# Mutating a helical minibinder against an NlpC family hydrolase

The surface we were looking at belonged to a cell wall-associated NlpC family hydrolase from Paenibacillus. The binder covered a patch of exposed aromatic side chains, a serine-rich turn, and a short helix carrying tyrosines and arginines.

The target sequence was: MNQVLGTPYLWGGTTKAGFDCSGFILYVLKKFNVDDLPRTSQSQAKVGTPVAKENLRSGDLVFFNTFGNGISHAGIYLGDDQFAHSSSSKGVSISKLSERYYKDRYVTARRVVDKESYLSMVN

The starting minibinder, 86 residues long, was: SDEVKKLVIKLIKSGDKKNLNIAFRLINKYMKDLKEWRELRKIARKELAKYKKKGKEKYSGVIMSYNIIIQSLEEYIYSKEEELEQ

Computed backbone of the complex, before any changes:
């Protein structure tokens, strides 16, 4: 995770040269053997199993309505109220779900990392 | 400044990914306060509404670019507003 902090936001990006929000998710989760996710945050919000906000664990995907017309932003929950994402203002960064901007725009979360891969992430 | 805002709008109107990234860098480098971010957000919202009326499919690239720029400005604005309230 720290290897890509500060990577600039690039609309359409999926590599270390730059990421958009859903491209960052593809890049990170591929490293945990999740390589069948769709390209857009809207489609990513429909895969895996839904997770209640109080049941979030590291590796769960979090989704936001930032454009006002449905799911338009996504990140990866890290635990302790934190998620990693490619922010259009800051690039790859860590933000808190409790920040007013993200709190007000939170829509849903999805679990896509299986138990084996999750245990690898935390161990 | 008014010149930076005009240039950002011109870049966004192109609908081009490269120009959108240039616009991000201009905002980050030259726009440092809440007043300027709010002013550009207002302009961008007016432009977004205009292009949506012209045709969402025809102008989908420009509309996406305005959505992303407005998102970026809102992140700056909310972060600063929250800082000032503490």
């Amino acid at each position: 995770m720290n290897q890509v902090l500060g990577t600039p936001y690039l609309w359409g990006g999926t590599t270390k040269a730059g990421f958009d929000c859903s491209g960052f998710i593809l890049y990170v989760l591929k490293k945990f053997n999740v390589d069948d996710l769709p390209r857009t945050s809207q489609s990513q919000a429909k895969v895996g199993t839904p997770v209640a906000k109080e049941n979030l664990r590291s590796g769960d995907l979090v989704f936001f309505n930032t454009f006002g017309n449905g799911i338009s932003h996504a990140g990866i929950y890290l635990g302790d109220d934190q998620f990693a994402h490619s922010s259009s203002s800051k690039g790859v960064s860590i933000s808190k779900l409790s920040e007013r901007y993200y709190k007000d725009r939170y829509v849903t979360a999805r679990r896509v990392v299986d138990k084996e891969s999750y245990l690898s992430m935390v161990n | 400044s008014d010149e930076v805002k005009k240039l950002v709008i011109k870049l966004i109107k192109s609908g081009d990914k490269k120009n959108l990234n240039i616009a991000f860098r201009l905002i980050n480098k030259y726009m440092k306060d809440l007043k300027e971010w709010r002013e550009l957000r207002k302009i961008a919202r007016k432009e977004l509404a205009k292009y949506k009326k012209k045709g969402k499919e025809k102008y989908s690239g420009v509309i996406m670019s305005y959505n992303i720029i407005i998102q970026s400005l809102e992140e700056y604005i909310y972060s600063k507003e929250e800082e000032l309230e503490q």

Binder helix 4 made most of the contacts, with help from helix 2. A script chose the mutations, and each variant was compared with the working design, the best one so far. Every structure and binding effect here was predicted by computation, and none was measured.

## p.Gln71Glu/p.Ser72Phe

We first modeled p.Gln71Glu/p.Ser72Phe, and it appeared to leave binding about the same. Like the glutamine, binder Glu71 hydrogen-bonded to target Thr66 and Ser88 and lay against Thr66 and Phe67. Binder Phe72 gave up the serine's hydroxyl bond to the target Ser88 backbone but kept the bond made by its own backbone. Binder Phe24 and Glu75 lost some packing, yet the main polar links survived, which may explain the tolerance. The starting design stayed.

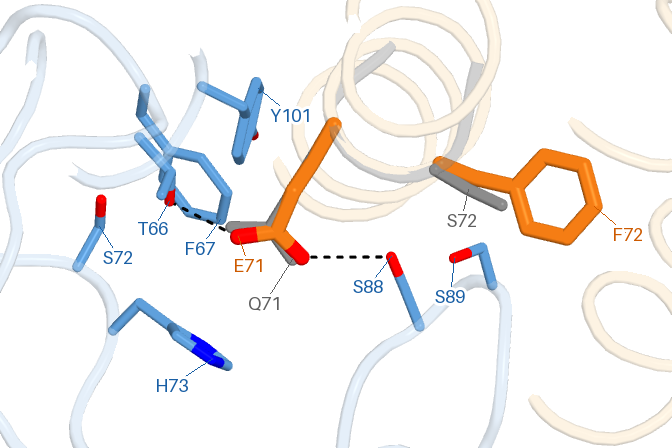
The p.Gln71Glu/p.Ser72Phe sites near target Thr66, Phe67, Ser88 and Ser89, with old side chains gray, new ones orange and target residues blue. Each close-up shows one of several predicted models, with close polar atoms joined by dashes; only those that persist from model to model count as bonds in the text.

## p.Tyr78His/p.Glu85Asp

Next we looked at p.Tyr78His/p.Glu85Asp, and the predicted call was reduced binding. Binder Tyr78 had rested on target Arg100, Tyr101 and Arg105, hydrogen-bonding to the last, while binder Glu85 formed a salt bridge with Arg100. Both replacements were shorter and may have fallen short of those partners, though the variant could not be placed reliably.

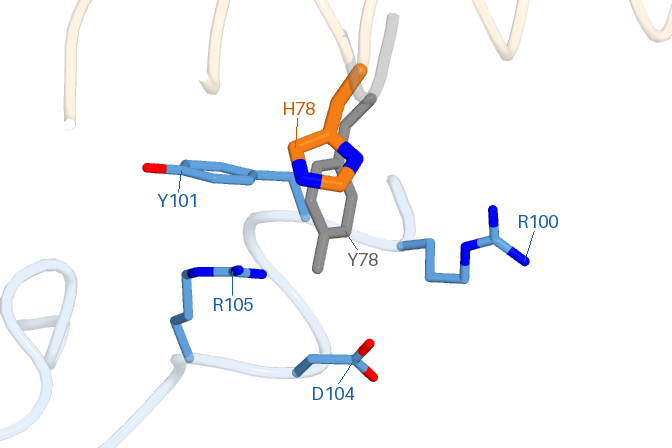
Binder p.Tyr78His beside target Arg100, Tyr101 and Arg105.

## p.Glu74Asp

When p.Glu74Asp was introduced, the modeled complex was essentially no different. The shorter acid still touched target Tyr101 but lost the glutamate's salt bridge to target Arg105. That ion pair apparently contributed little, as is common where water competes for the charges. We kept Glu74.

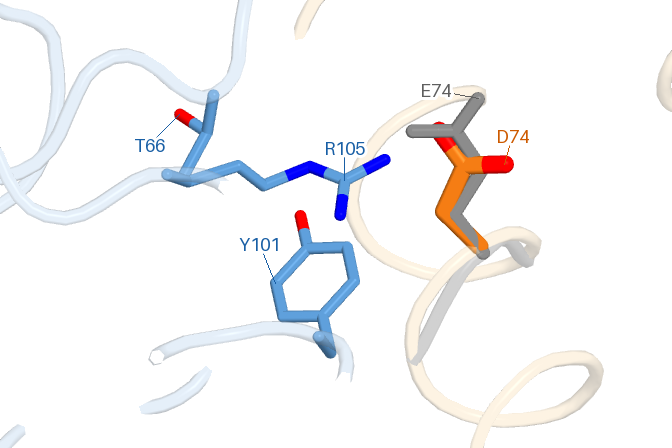
Binder p.Glu74Asp near target Tyr101 and Arg105.

## p.Gln71Met

Here we modeled p.Gln71Met, and it appeared to impair binding. Methionine is about as long as glutamine but has no amide to bond with the hydroxyls of target Thr66 and Ser88. No dependable pose emerged. Since glutamate had been tolerated, the likely requirement was a hydrogen-bonding tip.

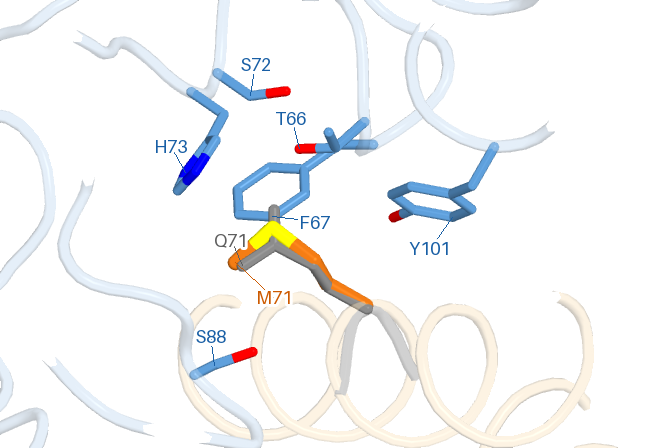
Binder p.Gln71Met among target Thr66, Phe67 and Ser88.

## p.Glu74Lys/p.Tyr76Ser/p.Glu82Ser

For p.Glu74Lys/p.Tyr76Ser/p.Glu82Ser, the prediction was weaker binding. Binder Lys74 put a positive charge where an acid had paired with target Arg105. Binder Tyr76 had leaned on target Ser89 and bonded to its backbone, while binder Glu82 had only grazed target Glu99 and Arg100. Repulsion was plausible, but with three mutations and an uncertain pose we could not assign the loss.

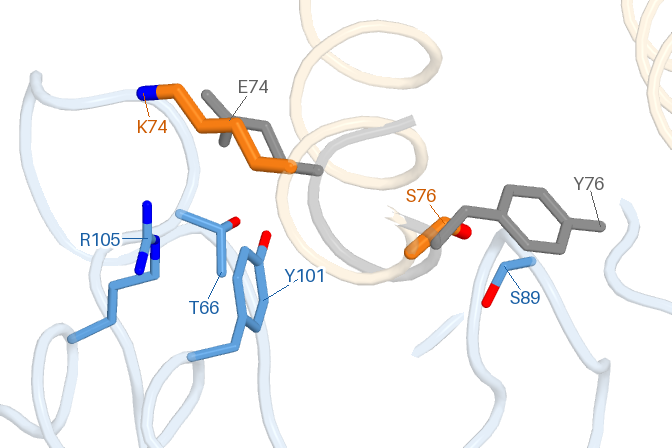
Binder p.Glu74Lys and p.Tyr76Ser, laid onto the earlier pose, near target Ser89, Tyr101 and Arg105.

## p.Ile68Phe/p.Tyr78Ser/p.Glu82Val

With p.Ile68Phe/p.Tyr78Ser/p.Glu82Val in place, the computed complex was weaker, and its arrangement was unclear. Binder Ile68 had nestled against target Tyr9 and Trp11, where a rigid ring might crowd. Serine at binder position 78 removed the broad face that had covered target Arg100, Tyr101 and Arg105. Either could have mattered, and the valine's share was unknown.

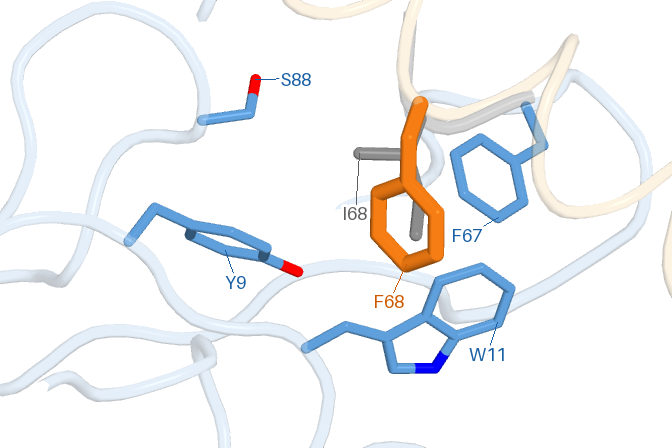
Binder p.Ile68Phe beside target Tyr9, Trp11 and Phe67.

## p.Glu74Asp/p.Glu75Asp

We then modeled p.Glu74Asp/p.Glu75Asp, which appeared to impair binding. Asp74 alone had been harmless, so suspicion fell on binder position 75, or on shortening both together. Glu75 had hydrogen-bonded to the side chains of target Ser87, Ser89 and Tyr102 and to the Ser89 backbone. Aspartate kept the charge but probably lacked the reach, although there was no trustworthy pose to confirm it.

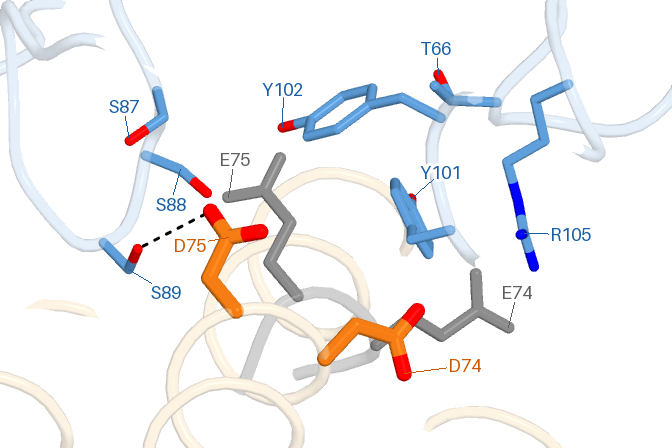
Binder p.Glu74Asp/p.Glu75Asp near target Ser87, Ser89, Tyr102 and Arg105.

## p.Gln71Leu/p.Ser72Asp/p.Tyr78Ala

We looked at p.Gln71Leu/p.Ser72Asp/p.Tyr78Ala, and the predicted call was reduced binding, without a settled pose. Binder Leu71, like methionine, could not supply the side-chain bonds to target Thr66 and Ser88. Asp72 brought charge to the target's serine turn, and Ala78 removed the ring that had met the target's arginines. These effects could not be separated.

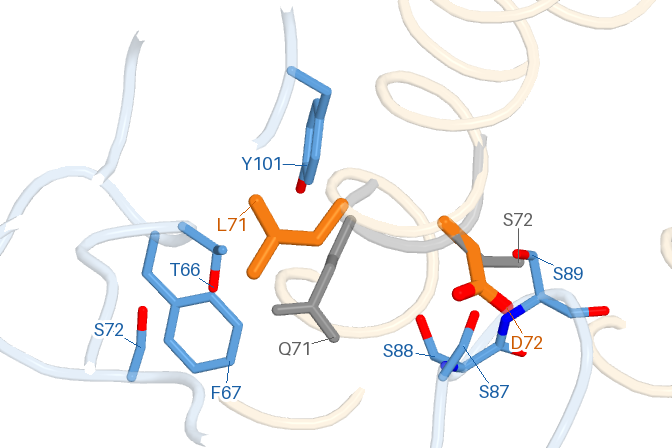
Binder p.Gln71Leu and p.Ser72Asp, laid onto the earlier pose, near target Thr66, Phe67, Ser88 and Ser89.

## p.Glu74Arg/p.Glu75Ala/p.Tyr78Trp

When p.Glu74Arg/p.Glu75Ala/p.Tyr78Trp was introduced, the predicted complex was weaker. Binder Ala75 could not reproduce the glutamate's hydrogen bonds, Arg74 reversed the charge facing target Arg105, and Trp78 traded a phenol for a bulkier ring. The placement was doubtful, and with so much changed we learned little about tryptophan itself.

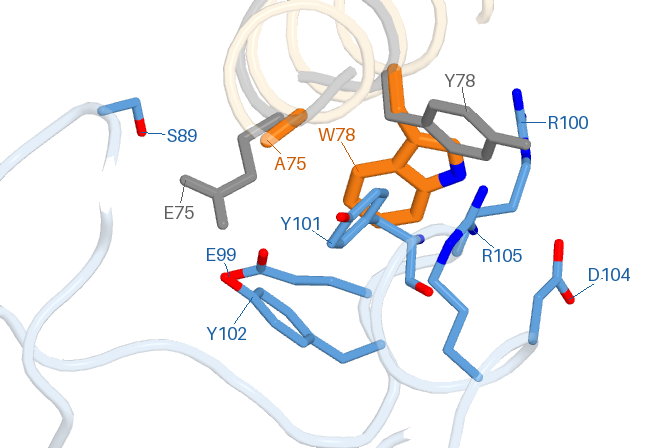
Binder p.Glu75Ala and p.Tyr78Trp, laid onto the earlier pose, near target Ser89, Arg100, Tyr102 and Arg105.

## p.Ser72Ala

Modeling p.Ser72Ala, we found binding apparently unaffected. Binder Ala72 lost the hydroxyl's bond to the target Ser88 backbone, but it kept its own backbone bond to Ser88 and still sat against Ser88 and Ser89. As with phenylalanine, the hydroxyl seemed dispensable. The working design was still the starting one.

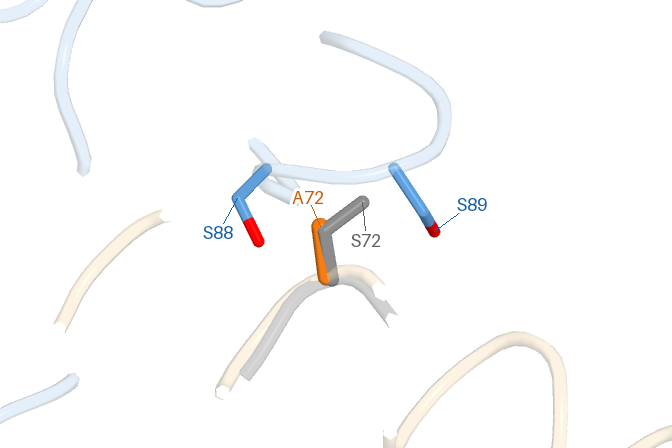
Binder p.Ser72Ala against target Ser88 and Ser89.

## p.Asn21Lys/p.Glu74Gln/p.Glu85Lys

For p.Asn21Lys/p.Glu74Gln/p.Glu85Lys, the predicted call was reduced binding. Binder Asn21 had touched target Leu10, while binder Glu74 and Glu85 had paired with target Arg105 and Arg100. All three mutations made the binder more positive, and Lys85 may have repelled Arg100. That remained an inference, because no convincing complex was found.

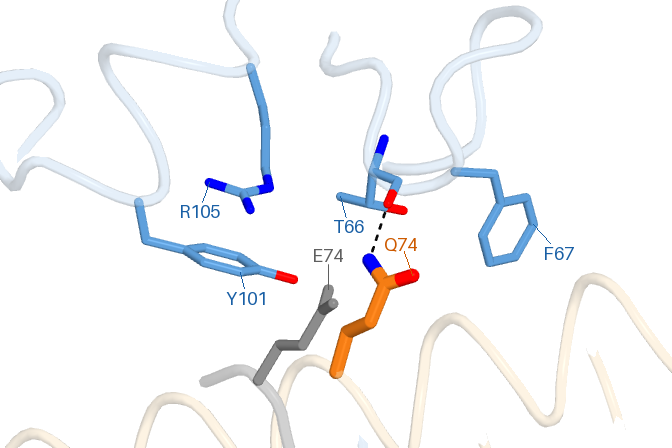
Binder p.Glu74Gln near target Tyr101 and Arg105.

## p.Lys17Pro

When p.Lys17Pro was introduced, the modeled complex was tighter. Binder Lys17, in helix 2, had lain on target Trp11, whereas the proline made no lasting contact. Elsewhere, binder Asn28 gained a hydrogen bond to the target Ser88 backbone, and binder Glu75 exchanged its bond to target Tyr102 for one to Ser88. Proline can suit the start of a helix and may have adjusted how this one sat, but the contacts did not clearly explain the gain. This became the working design.

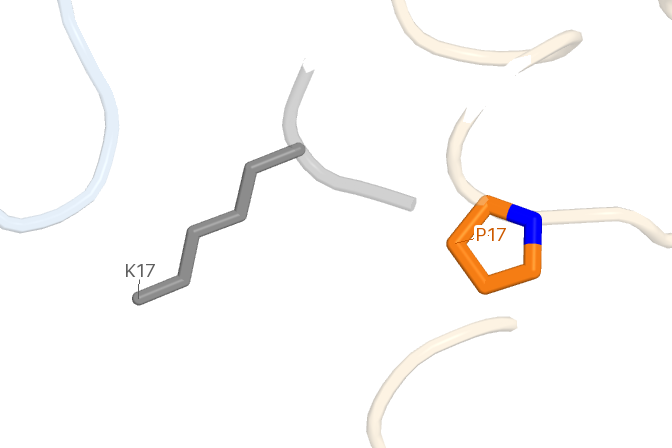
Binder p.Lys17Pro, with the old binder laid onto the new pose and no target residue close enough to draw.

## p.Asn67His/p.Gln71Glu/p.Ser72Phe

We next modeled p.Asn67His/p.Gln71Glu/p.Ser72Phe, and it appeared to impair binding severely, leaving no reliable pose. Binder Asn67 had rested against target Phe67, beside the bonds that binder positions 71 and 72 made to target Thr66 and Ser88. The Glu71/Phe72 pair had been tolerated earlier, which cast suspicion on the histidine. However, Pro17 was now present too, and the pair might have fitted that background less well.

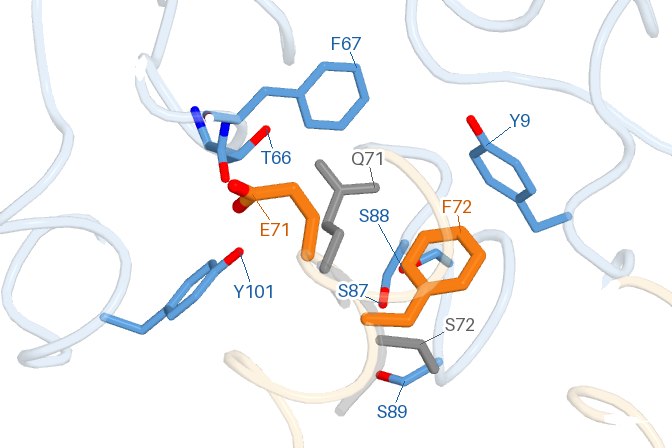
Binder p.Gln71Glu and p.Ser72Phe, laid onto the earlier pose, near target Thr66, Phe67, Ser88 and Ser89.

## p.Phe24Leu/p.Asn67Arg

We looked at p.Phe24Leu/p.Asn67Arg, and the predicted call was greatly enhanced binding. Binder Phe24 had pressed on target Tyr9 and Ser88, whereas leucine only brushed Ser88. Binder Arg67 kept the contact with target Phe67, a ring well suited to arginine's long chain and flat, charged tip.

The neighbors shifted too. Binder Gln71 gained a backbone hydrogen bond to target Tyr101, and binder Asn28 met target Ser89. Binder Ser72 bonded to the target Ser88 backbone but lost its other contacts with that residue, and binder Glu75 lost its Ser88 bond. Perhaps the smaller leucine let the helices settle, or arginine covered the ring better. Neither was tested alone, and both were carried forward.

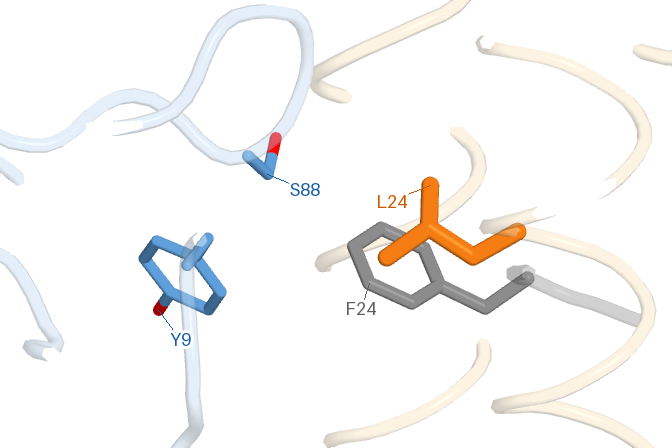
Binder p.Phe24Leu beside target Tyr9 and Ser88.

## p.Tyr51Ile

With p.Tyr51Ile, the computed complex was about as tight as before. This position lay in binder helix 3, and neither side chain made steady contact with the target, so little effect was unsurprising. Tyr51 stayed.

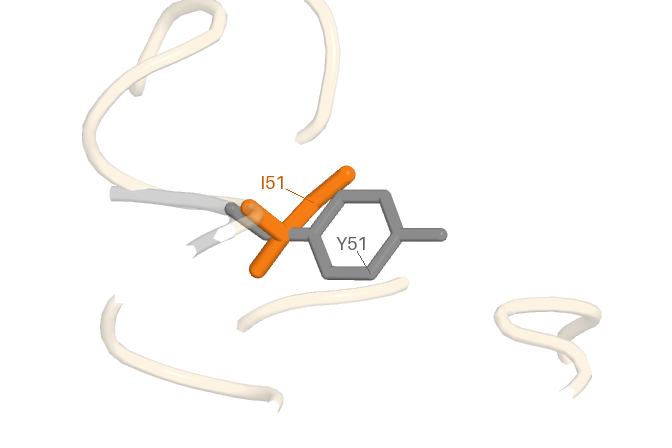
Binder p.Tyr51Ile, with no target residue close enough to draw.

## p.Asn21Gln/p.Gly61Asn/p.Tyr76Lys

Here we modeled p.Asn21Gln/p.Gly61Asn/p.Tyr76Lys, and it appeared to enhance binding. Binder Asn21 had by now lost steady contact, but the longer glutamine bonded to the target Tyr9 backbone and touched Leu10. Binder Asn61 reached target Trp11, which glycine had not. Binder Lys76 stayed against target Ser89 without the tyrosine's bond to its backbone, and binder Ser72 rearranged its bonds, regaining its backbone link to target Ser88. Added coverage of the target's Tyr9 to Trp11 loop was a plausible cause, and all three mutations joined the working design.

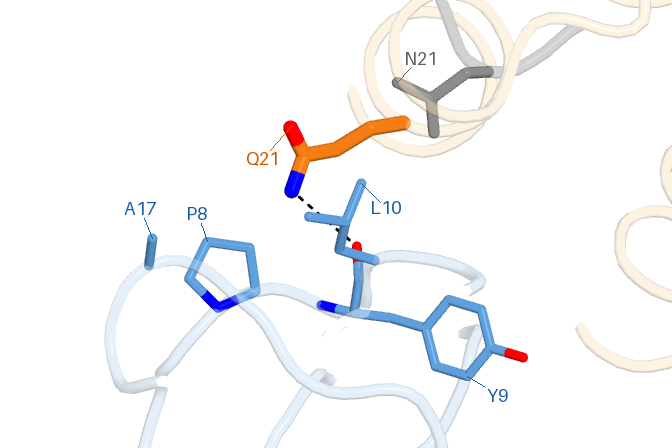
Binder p.Asn21Gln near target Tyr9 and Leu10, with the old binder laid onto the new pose.

## p.Glu82Lys

For p.Glu82Lys, the prediction was sharply reduced binding. Once marginal, binder Glu82 now lay against target Arg100 and hydrogen-bonded to its backbone. Lysine hardly made contact. Losing that bond while bringing a positive charge toward an arginine probably accounted for the drop, and we kept the glutamate.

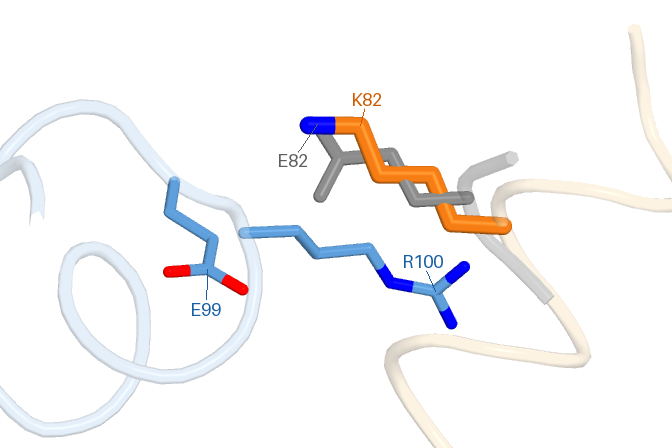
Binder p.Glu82Lys near target Glu99 and Arg100.

## p.Ser72Ala

When p.Ser72Ala was introduced into the updated working design, the modeled complex was again much the same. The hydroxyl's bond disappeared, while the binder backbone's bond to target Ser88 and the packing against Ser88 and Ser89 remained. Ser72 was retained.

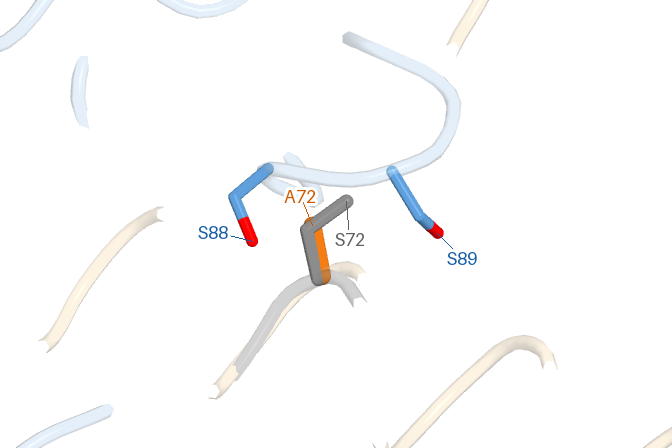
Binder p.Ser72Ala beside target Ser88 and Ser89.

## The resulting design

The best design carried p.Lys17Pro/p.Asn21Gln/p.Phe24Leu/p.Gly61Asn/p.Asn67Arg/p.Tyr76Lys. It was predicted to bind far better than the start, with a confidently modeled interface.

Its sequence was: SDEVKKLVIKLIKSGDPKNLQIALRLINKYMKDLKEWRELRKIARKELAKYKKKGKEKYSNVIMSYRIIIQSLEEKIYSKEEELEQ

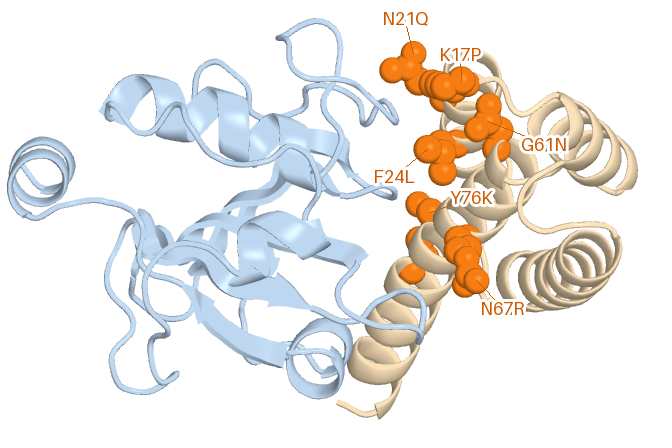
The whole final complex, with the target pale blue, the binder pale orange and side chains that differ from the start as orange spheres.

## What this target wanted from a binder

At the target's serine turn, the predictions favored long polar side chains. Binder position 71 needed a hydrogen-bonding tip for target Thr66 and Ser88, and position 75 seemed to need glutamate's reach to target Ser87, Ser89 and Tyr102. Position 72 could do without its hydroxyl.

Over target Tyr9, Leu10, Trp11 and Phe67, the favored design spread its packing across binder Pro17, Leu20, Gln21, Asn61, Met64, Arg67 and Ile68, with Leu24 beside target Ser88. Of these, only the proline's benefit was isolated.

Along the target's Arg100 to Arg105 helix, the predictions favored binder Tyr78 with acids at 74, 82 and 85. Every variant replacing that tyrosine fared worse, though always alongside other mutations. The things to avoid, as modeled, were a nonpolar side chain at binder position 71, a shortened one at 75, and positive charge facing the target's arginines, most clearly at 82.